# Fitting a helical minibinder to a Burkholderia bacteriophage protein

How does a binder cover an oily surface that is bordered by charge? The site on this bacteriophage protein from Burkholderia presents aromatic and aliphatic side chains among many acidic ones, with a basic patch at one end. A partner has to bury the hydrocarbon while leaving the charges solvated or paired. All structures and effects on binding described here are computed, not measured.

The target sequence: MLNPHVTERAAEFWSDRQQREYDDAAEAEEAAFLRASEEVEFDDVIEAIYDLPESFRNRVFTAYLDKSDRKHFVYLLELLFDDAFAAAAEGIAKRKGY

The starting minibinder, with 71 residues in three helices: MTPLERRTYREILAAVRRVLSGEINPVEFIEEFGRIFRRFQRLNTSASSDRSVRIIFRLFAAAAREALAEQ

Here is the predicted structure of the unmutated complex.
């Protein structure tokens, strides 16, 4: 799991909680994503990287060329993989009907 | 950590060090990372409940932290 910002989506801490049965649907969507995540192969991640916005890839390369802040470059590289993994898992969930 | 995972960690760490030093660029890093992943997947025949991708990304995160601490 490479998505460190999941907790801020507030799935666990909705203060304005909707009382509807729709909460069950949100849980099903999360379960589908988690199930699909187990099926992600590296080729899926690579394909997703090339489907990410060009501006994101440009930021990674710009940070790489700016050698004064290695921490920022590594952060962007980790974020690139995290976003690509999430996109790959979402694609699998849609294709498999999860 | 299994011996295979430890070897894989060292390979990832070496690749991260090379991209941070400028010896390889991000595209070359992704290609090397792919080779490491495919090798791990081929050799990791005992992985039953954790997918190789999850293990690899955990190892990458740890290796990146180690490489940054060296800067």
């Amino acid at each position: 799991m490479l998505n460190p910002h999941v907790t801020e989506r507030a799935a666990e801490f909705w203060s304005d909680r909707q009382q509807r049965e729709y909460d069950d649907a949100a849980e099903a969507e999360e379960a589908a994503f988690l199930r699909a995540s187990e099926e992600v192969e590296f080729d899926d991640v690579i394909e997703a990287i090339y489907d990410l916005p060009e501006s994101f890839r440009n930021r990674v390369f710009t940070a790489y060329l700016d050698k004064s802040d290695r921490k920022h470059f590594v952060y962007l590289l980790e974020l690139l993989f995290d976003d690509a993994f999430a996109a790959a898992a979402e694609g699998i969930a849609k294709r498999k009907g999860y | 950590m299994t011996p295979l995972e430890r070897r894989t960690y060292r390979e990832i760490l070496a690749a991260v060090r090379r991209v941070l030093s400028g010896e390889i660029n991000p595209v070359e890093f992704i290609e090397e990372f792919g080779r490491i992943f495919r090798r791990f997947q081929r050799l990791n025949t005992s992985a039953s409940s954790d997918r190789s991708v999850r293990i690899i990304f955990r190892l990458f995160a740890a290796a990146a932290r180690e490489a940054l601490a060296e800067q």

Each mutant is made from, and compared with, the working design, meaning the best sequence so far.

## I24Y + F57W

I24Y + F57W is a far poorer predicted binder. Binder loop position 24 keeps its backbone hydrogen bond to target Y64. In helix 3, W57 still meets target F81 but trades F85 for D82. The larger ring may fit badly, though either substitution could be responsible.

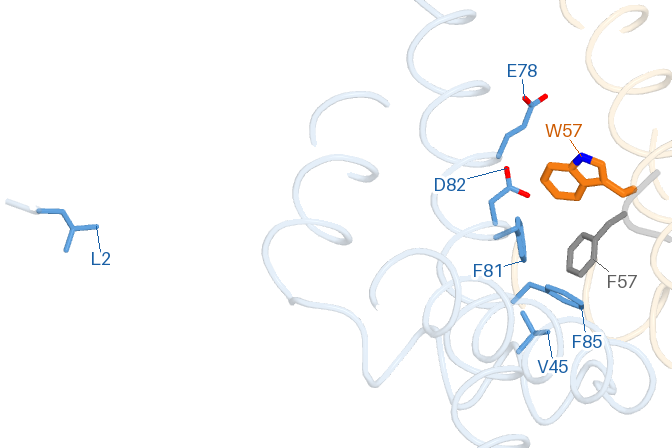
F57W beside target F81, D82 and F85, with the old side chain gray, the new one orange and target residues blue. Dashes in these pictures mark polar contacts in a single prediction; the text follows the consensus of the predictions, so the two can differ.

## S21D + R51E

S21D + R51E leaves predicted affinity about the same. Binder position 21, in helix 1, has no steady contact either way. In helix 3, R51E gives up a salt bridge to target E41 and contacts with E38, suggesting that these interactions contribute little.

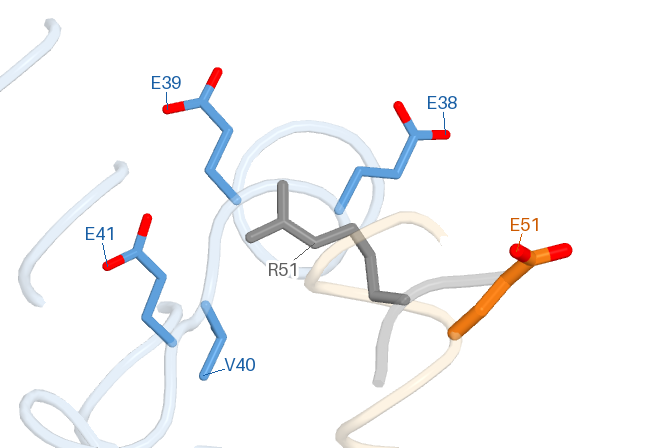
R51E near target E38 and E41.

## P26T + I30L

P26T + I30L is expected to reduce affinity sharply. In binder helix 2, P26 rests against target F61, Y64 and F73, and I30 against F81. The mutant cannot be placed reliably, so disrupted packing on these rings is only an inference.

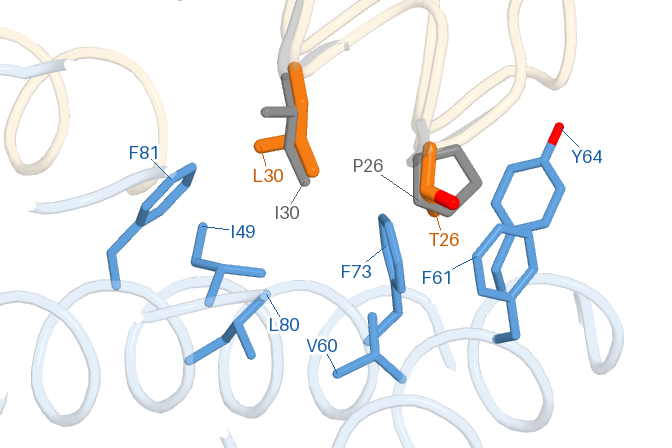
P26T + I30L laid onto the earlier design's pose, with target F61, Y64, F73 and F81.

## L68Q

L68Q is expected to hurt badly. Near the end of binder helix 3, L68 lies against target R70, K71 and V74. No dependable pose emerges for the mutant, but an amide probably suits the valine and the hydrocarbon stems of the basic residues less well than leucine does.

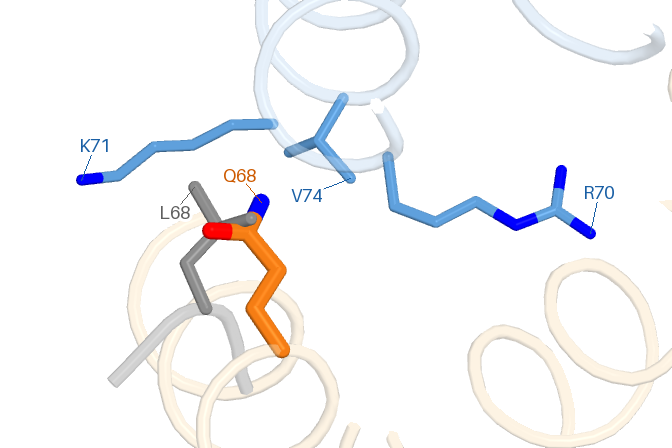
L68Q with target R70, K71 and V74.

## G34Q + F60L

Combining G34Q + F60L gives a much poorer predicted binder, with an uncertain pose. Binder G34, in helix 2, grazes target F42, while F60, in helix 3, covers target L77, E78 and F81. Crowding by glutamine or loss of the broad ring could explain the result.

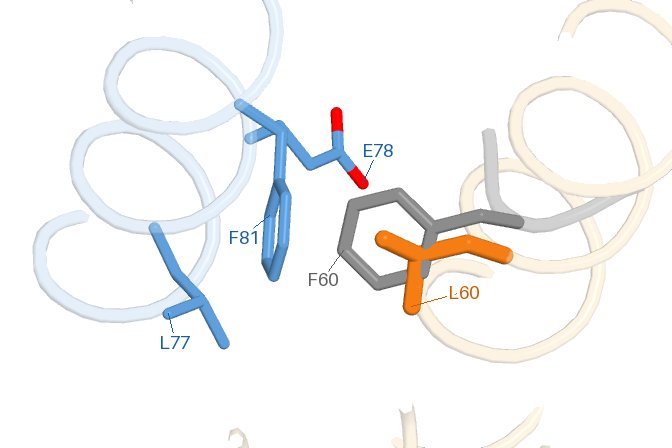
F60L with target L77, E78 and F81.

## F57I + A61R

Predicted binding holds level with F57I + A61R. Along binder helix 3, I57 loses the packing on target F81 and F85, while R61 forms a salt bridge to target D82 where alanine only brushed E78. A loss and a gain may be cancelling.

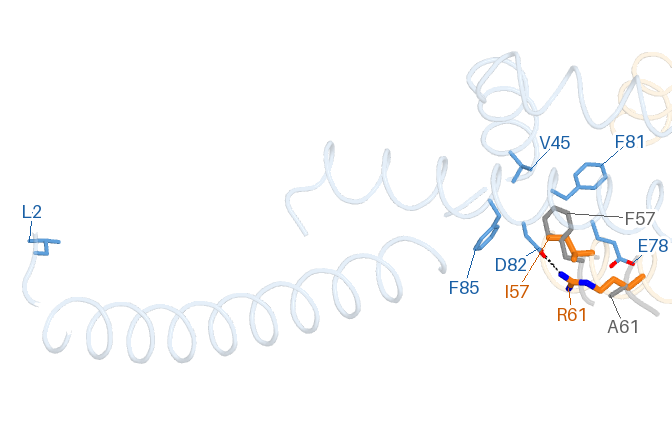
F57I + A61R near target E78, F81, D82 and F85.

## F29I + R54Y

A large drop in affinity is predicted for F29I + R54Y. Binder F29, in helix 2, sits on target L77 and F81, whereas R54, in helix 3, skims L34, S37 and E38. Losing the ring is a plausible cause, but the mutant has no reliable pose and neither substitution is tested alone.

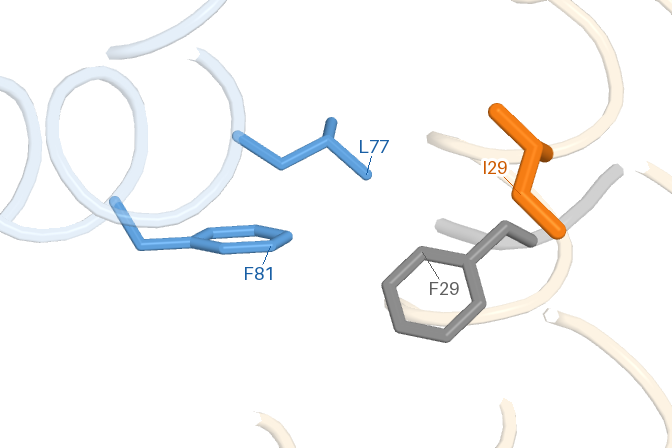
F29I with target L77 and F81.

## R54E + L68Y

R54E + L68Y is a far poorer predicted binder, and its new contacts cannot be assigned. Binder E54 would bring negative charge near target E38, and tyrosine may be too bulky for leucine's place against target R70, K71 and V74.

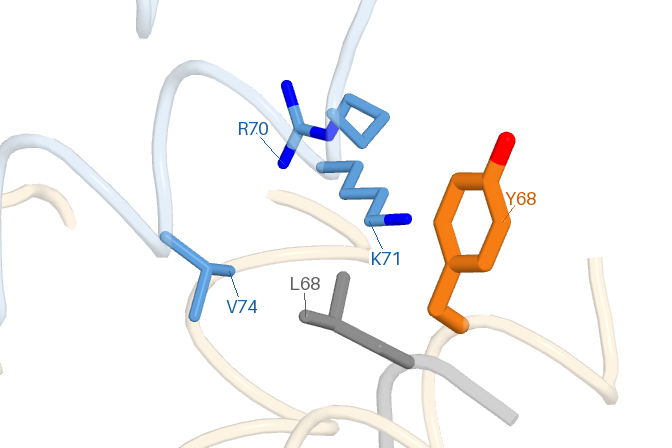
L68Y with target R70, K71 and V74.

## F33Y

F33Y is expected to make little difference. This ring in binder helix 2 keeps target F81 but loses F42, and binder D50 replaces R51 in packing against target E38. The added hydroxyl appears tolerable, without offering a benefit.

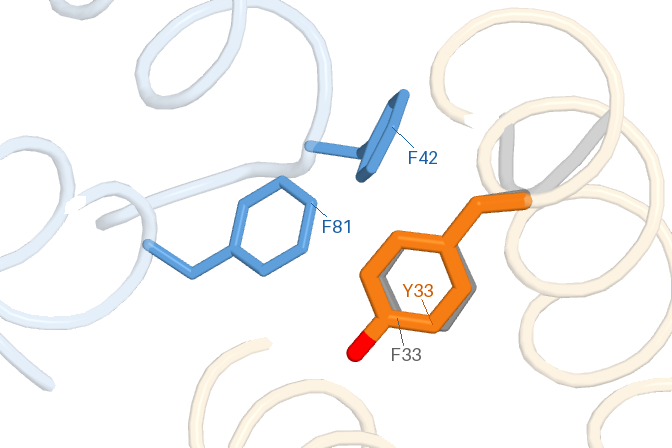
F33Y with target F42 and F81.

## F57L

F57L is about as good a predicted binder as the working design. Binder L57 retains target F81 and lets go of F85, so a smaller hydrophobic side chain seems sufficient here.

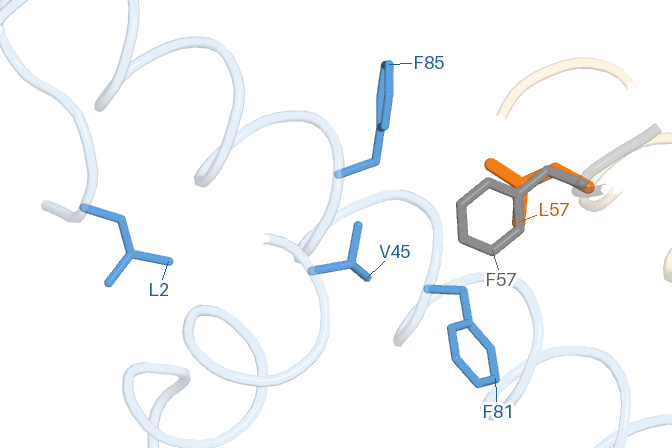
F57L near target V45, F81 and F85.

## A61R

A61R alone is expected to enhance affinity. Binder A61 hardly reaches target E78, but the long, positive arginine pairs with target D82. That salt bridge probably explains the gain, which comes despite binder R51 losing its packing on target E38. It also suggests that F57I offset this benefit in the earlier pair. A61R enters the working design.

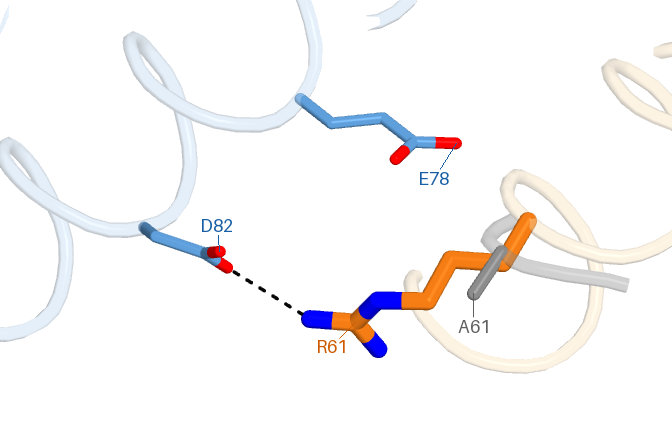
A61R with target E78 and D82.

## N25S + R61A

N25S + R61A is expected to hurt greatly. Reverting binder R61 removes the bridge to target D82. In the current working design, loop residue N25 lies against target F61 and Y64, while serine only grazes Y64. Neighbouring binder residues G22, P26 and V27 also lose contacts, so both substitutions may contribute.

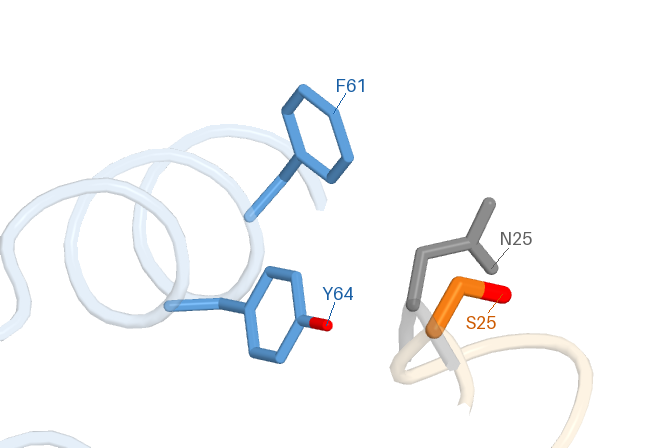
N25S with target F61 and Y64.

## F37Q + D50G

F37Q + D50G is a better predicted binder. Position 37, in binder helix 2, keeps its contact with target F42. Early in helix 3, D50 has no steady partner, but G50 makes backbone-to-backbone hydrogen bonds with target E38 and V40. Binder S48 and S49 add bonds to target E38 and E39, although G22 and P26 lose contacts.

Removing a carboxylate may let the backbone approach this acidic stretch, but the substitutions are not tested separately. Both are carried forward.

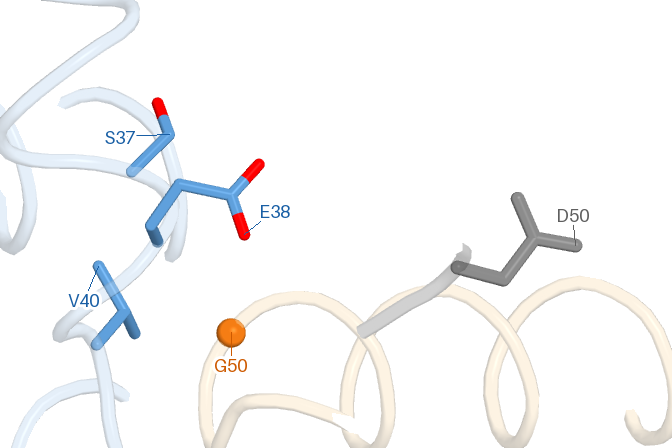
D50G near target S37, E38 and V40, with the old binder laid onto the new pose.

## F33E + Q37Y

Affinity is predicted to fall steeply with F33E + Q37Y. In the working design, F33 contacts target F42 and F81, and Q37 also meets F42. The mutant's placement is uncertain. Burying a charge among aromatic rings is probably costly, and tyrosine could add crowding.

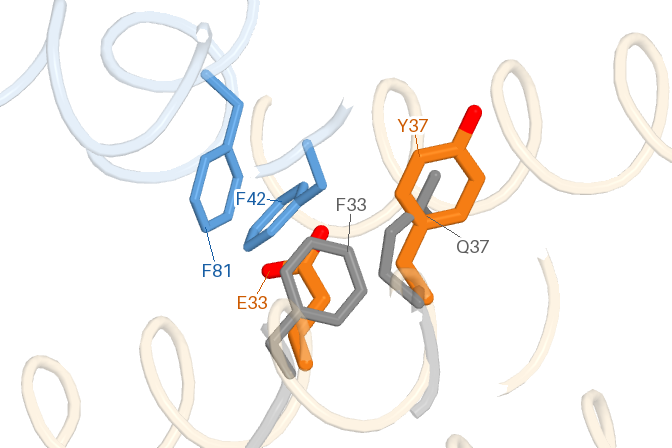
F33E + Q37Y laid onto the earlier design's pose, with target F42 and F81.

## Q37G + I56G

Q37G + I56G is expected to help. Binder Q37 rests on target F42, while I56, in helix 3, has no steady contact. Both glycines only brush F42. Elsewhere, binder V19 gains a backbone hydrogen bond to target Y64, Q41 packs against target E41, and F57 reaches target V45. Binder N25 and S48 lose contacts, and R61 loses its salt bridge.

Smaller residues may let the helices settle differently, though the contacts do not clearly explain the gain. Both substitutions join the working design.

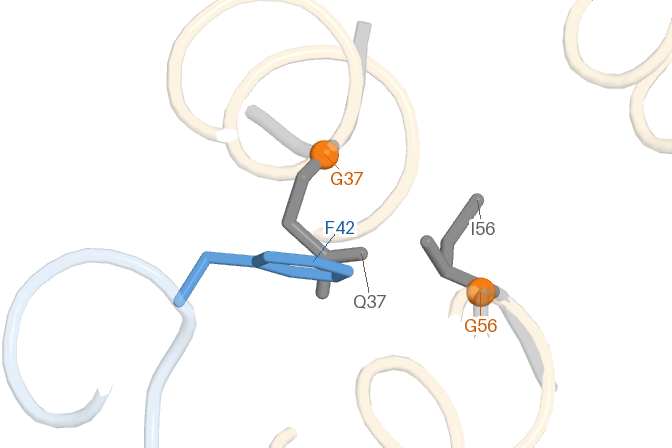
Q37G + I56G around target F42.

## R54T

R54T has little effect on predicted affinity. Binder R54 now lies against target F85, which the shorter threonine scarcely reaches. The bridge from binder R61 to target D82 returns, perhaps compensating. The working design keeps R54.

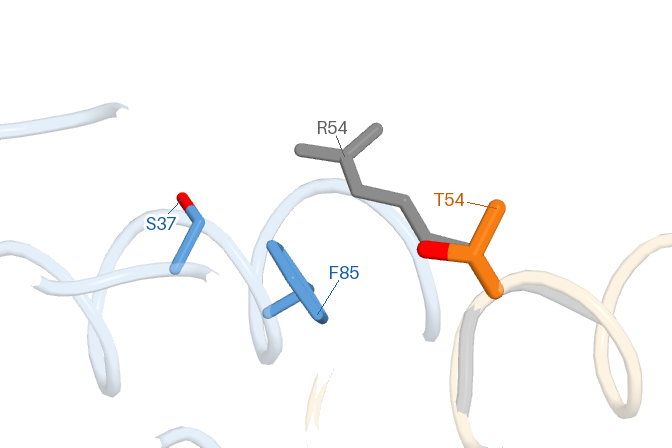
R54T with target S37 and F85.

## R51E + F57L

R51E + F57L is expected neither to help nor to hurt appreciably. Binder position 51 only skims target E38 with either charge. L57 keeps target F81 and F85 but loses V45, while binder V53 gains target V40 and R61 regains D82. This agrees with the earlier tolerance of both substitutions, and neither is kept.

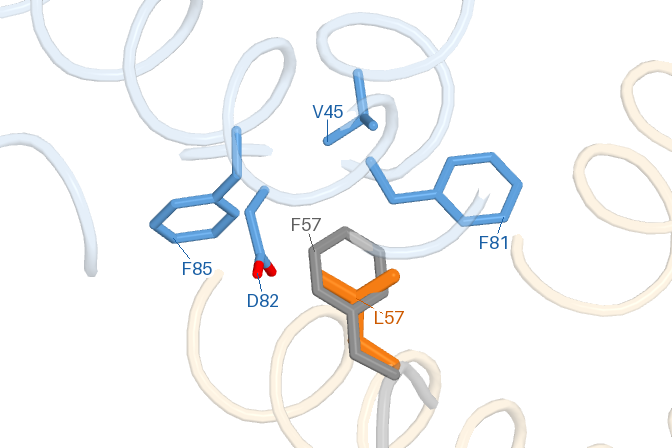
F57L with target V45, F81, D82 and F85.

## Q41E

With Q41E, predicted binding is essentially unchanged. This residue in binder helix 2 still packs against target E41 and hydrogen-bonds to the backbone of target F42. New packing on F42 may offset the repulsion between the two glutamates. The working design keeps Q41.

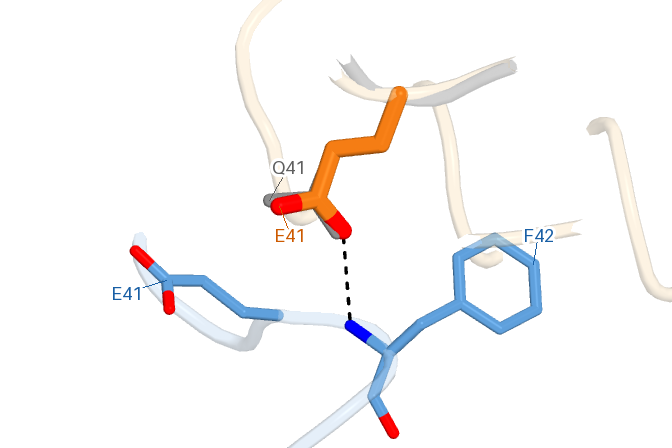
Binder Q41E beside target E41 and F42.

## What this target wants from a binder

The best design carries F37G + D50G + I56G + A61R and is a far better predicted binder than the start.

Its sequence: MTPLERRTYREILAAVRRVLSGEINPVEFIEEFGRIGRRFQRLNTSASSGRSVRIGFRLFRAAAREALAEQ

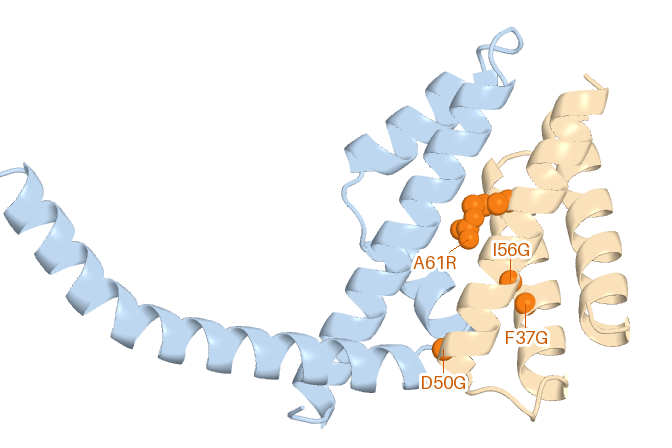
The whole final complex, with the target pale blue, the binder pale orange and side chains that differ from the start as orange spheres.

The predictions favor a hydrophobic core in which binder F29, F33, F57 and F60 surround target F81. Binder V19, L20 and P26 cover the patch around target Y64 and F73, and L68 lies against target R70, K71 and V74. Tyrosine is tolerated at binder position 33 and leucine at 57.

Around this core, they favor glycine at binder positions 37, 50 and 56, with the backbone at 50 bonding to the target's acidic edge, although each glycine arrives as part of a pair. Arginine suits binder position 61, near target E78 and D82, even though its salt bridge is absent from the final model. Charge at binder positions 41 and 51 seems to matter little.

The clearest substitution to avoid is glutamine at binder position 68. Paired mutants also warrant caution about charge at 33, extra bulk at 34, 57 or 68, loss of the rings at 29 and 60, and changes at 24 to 26.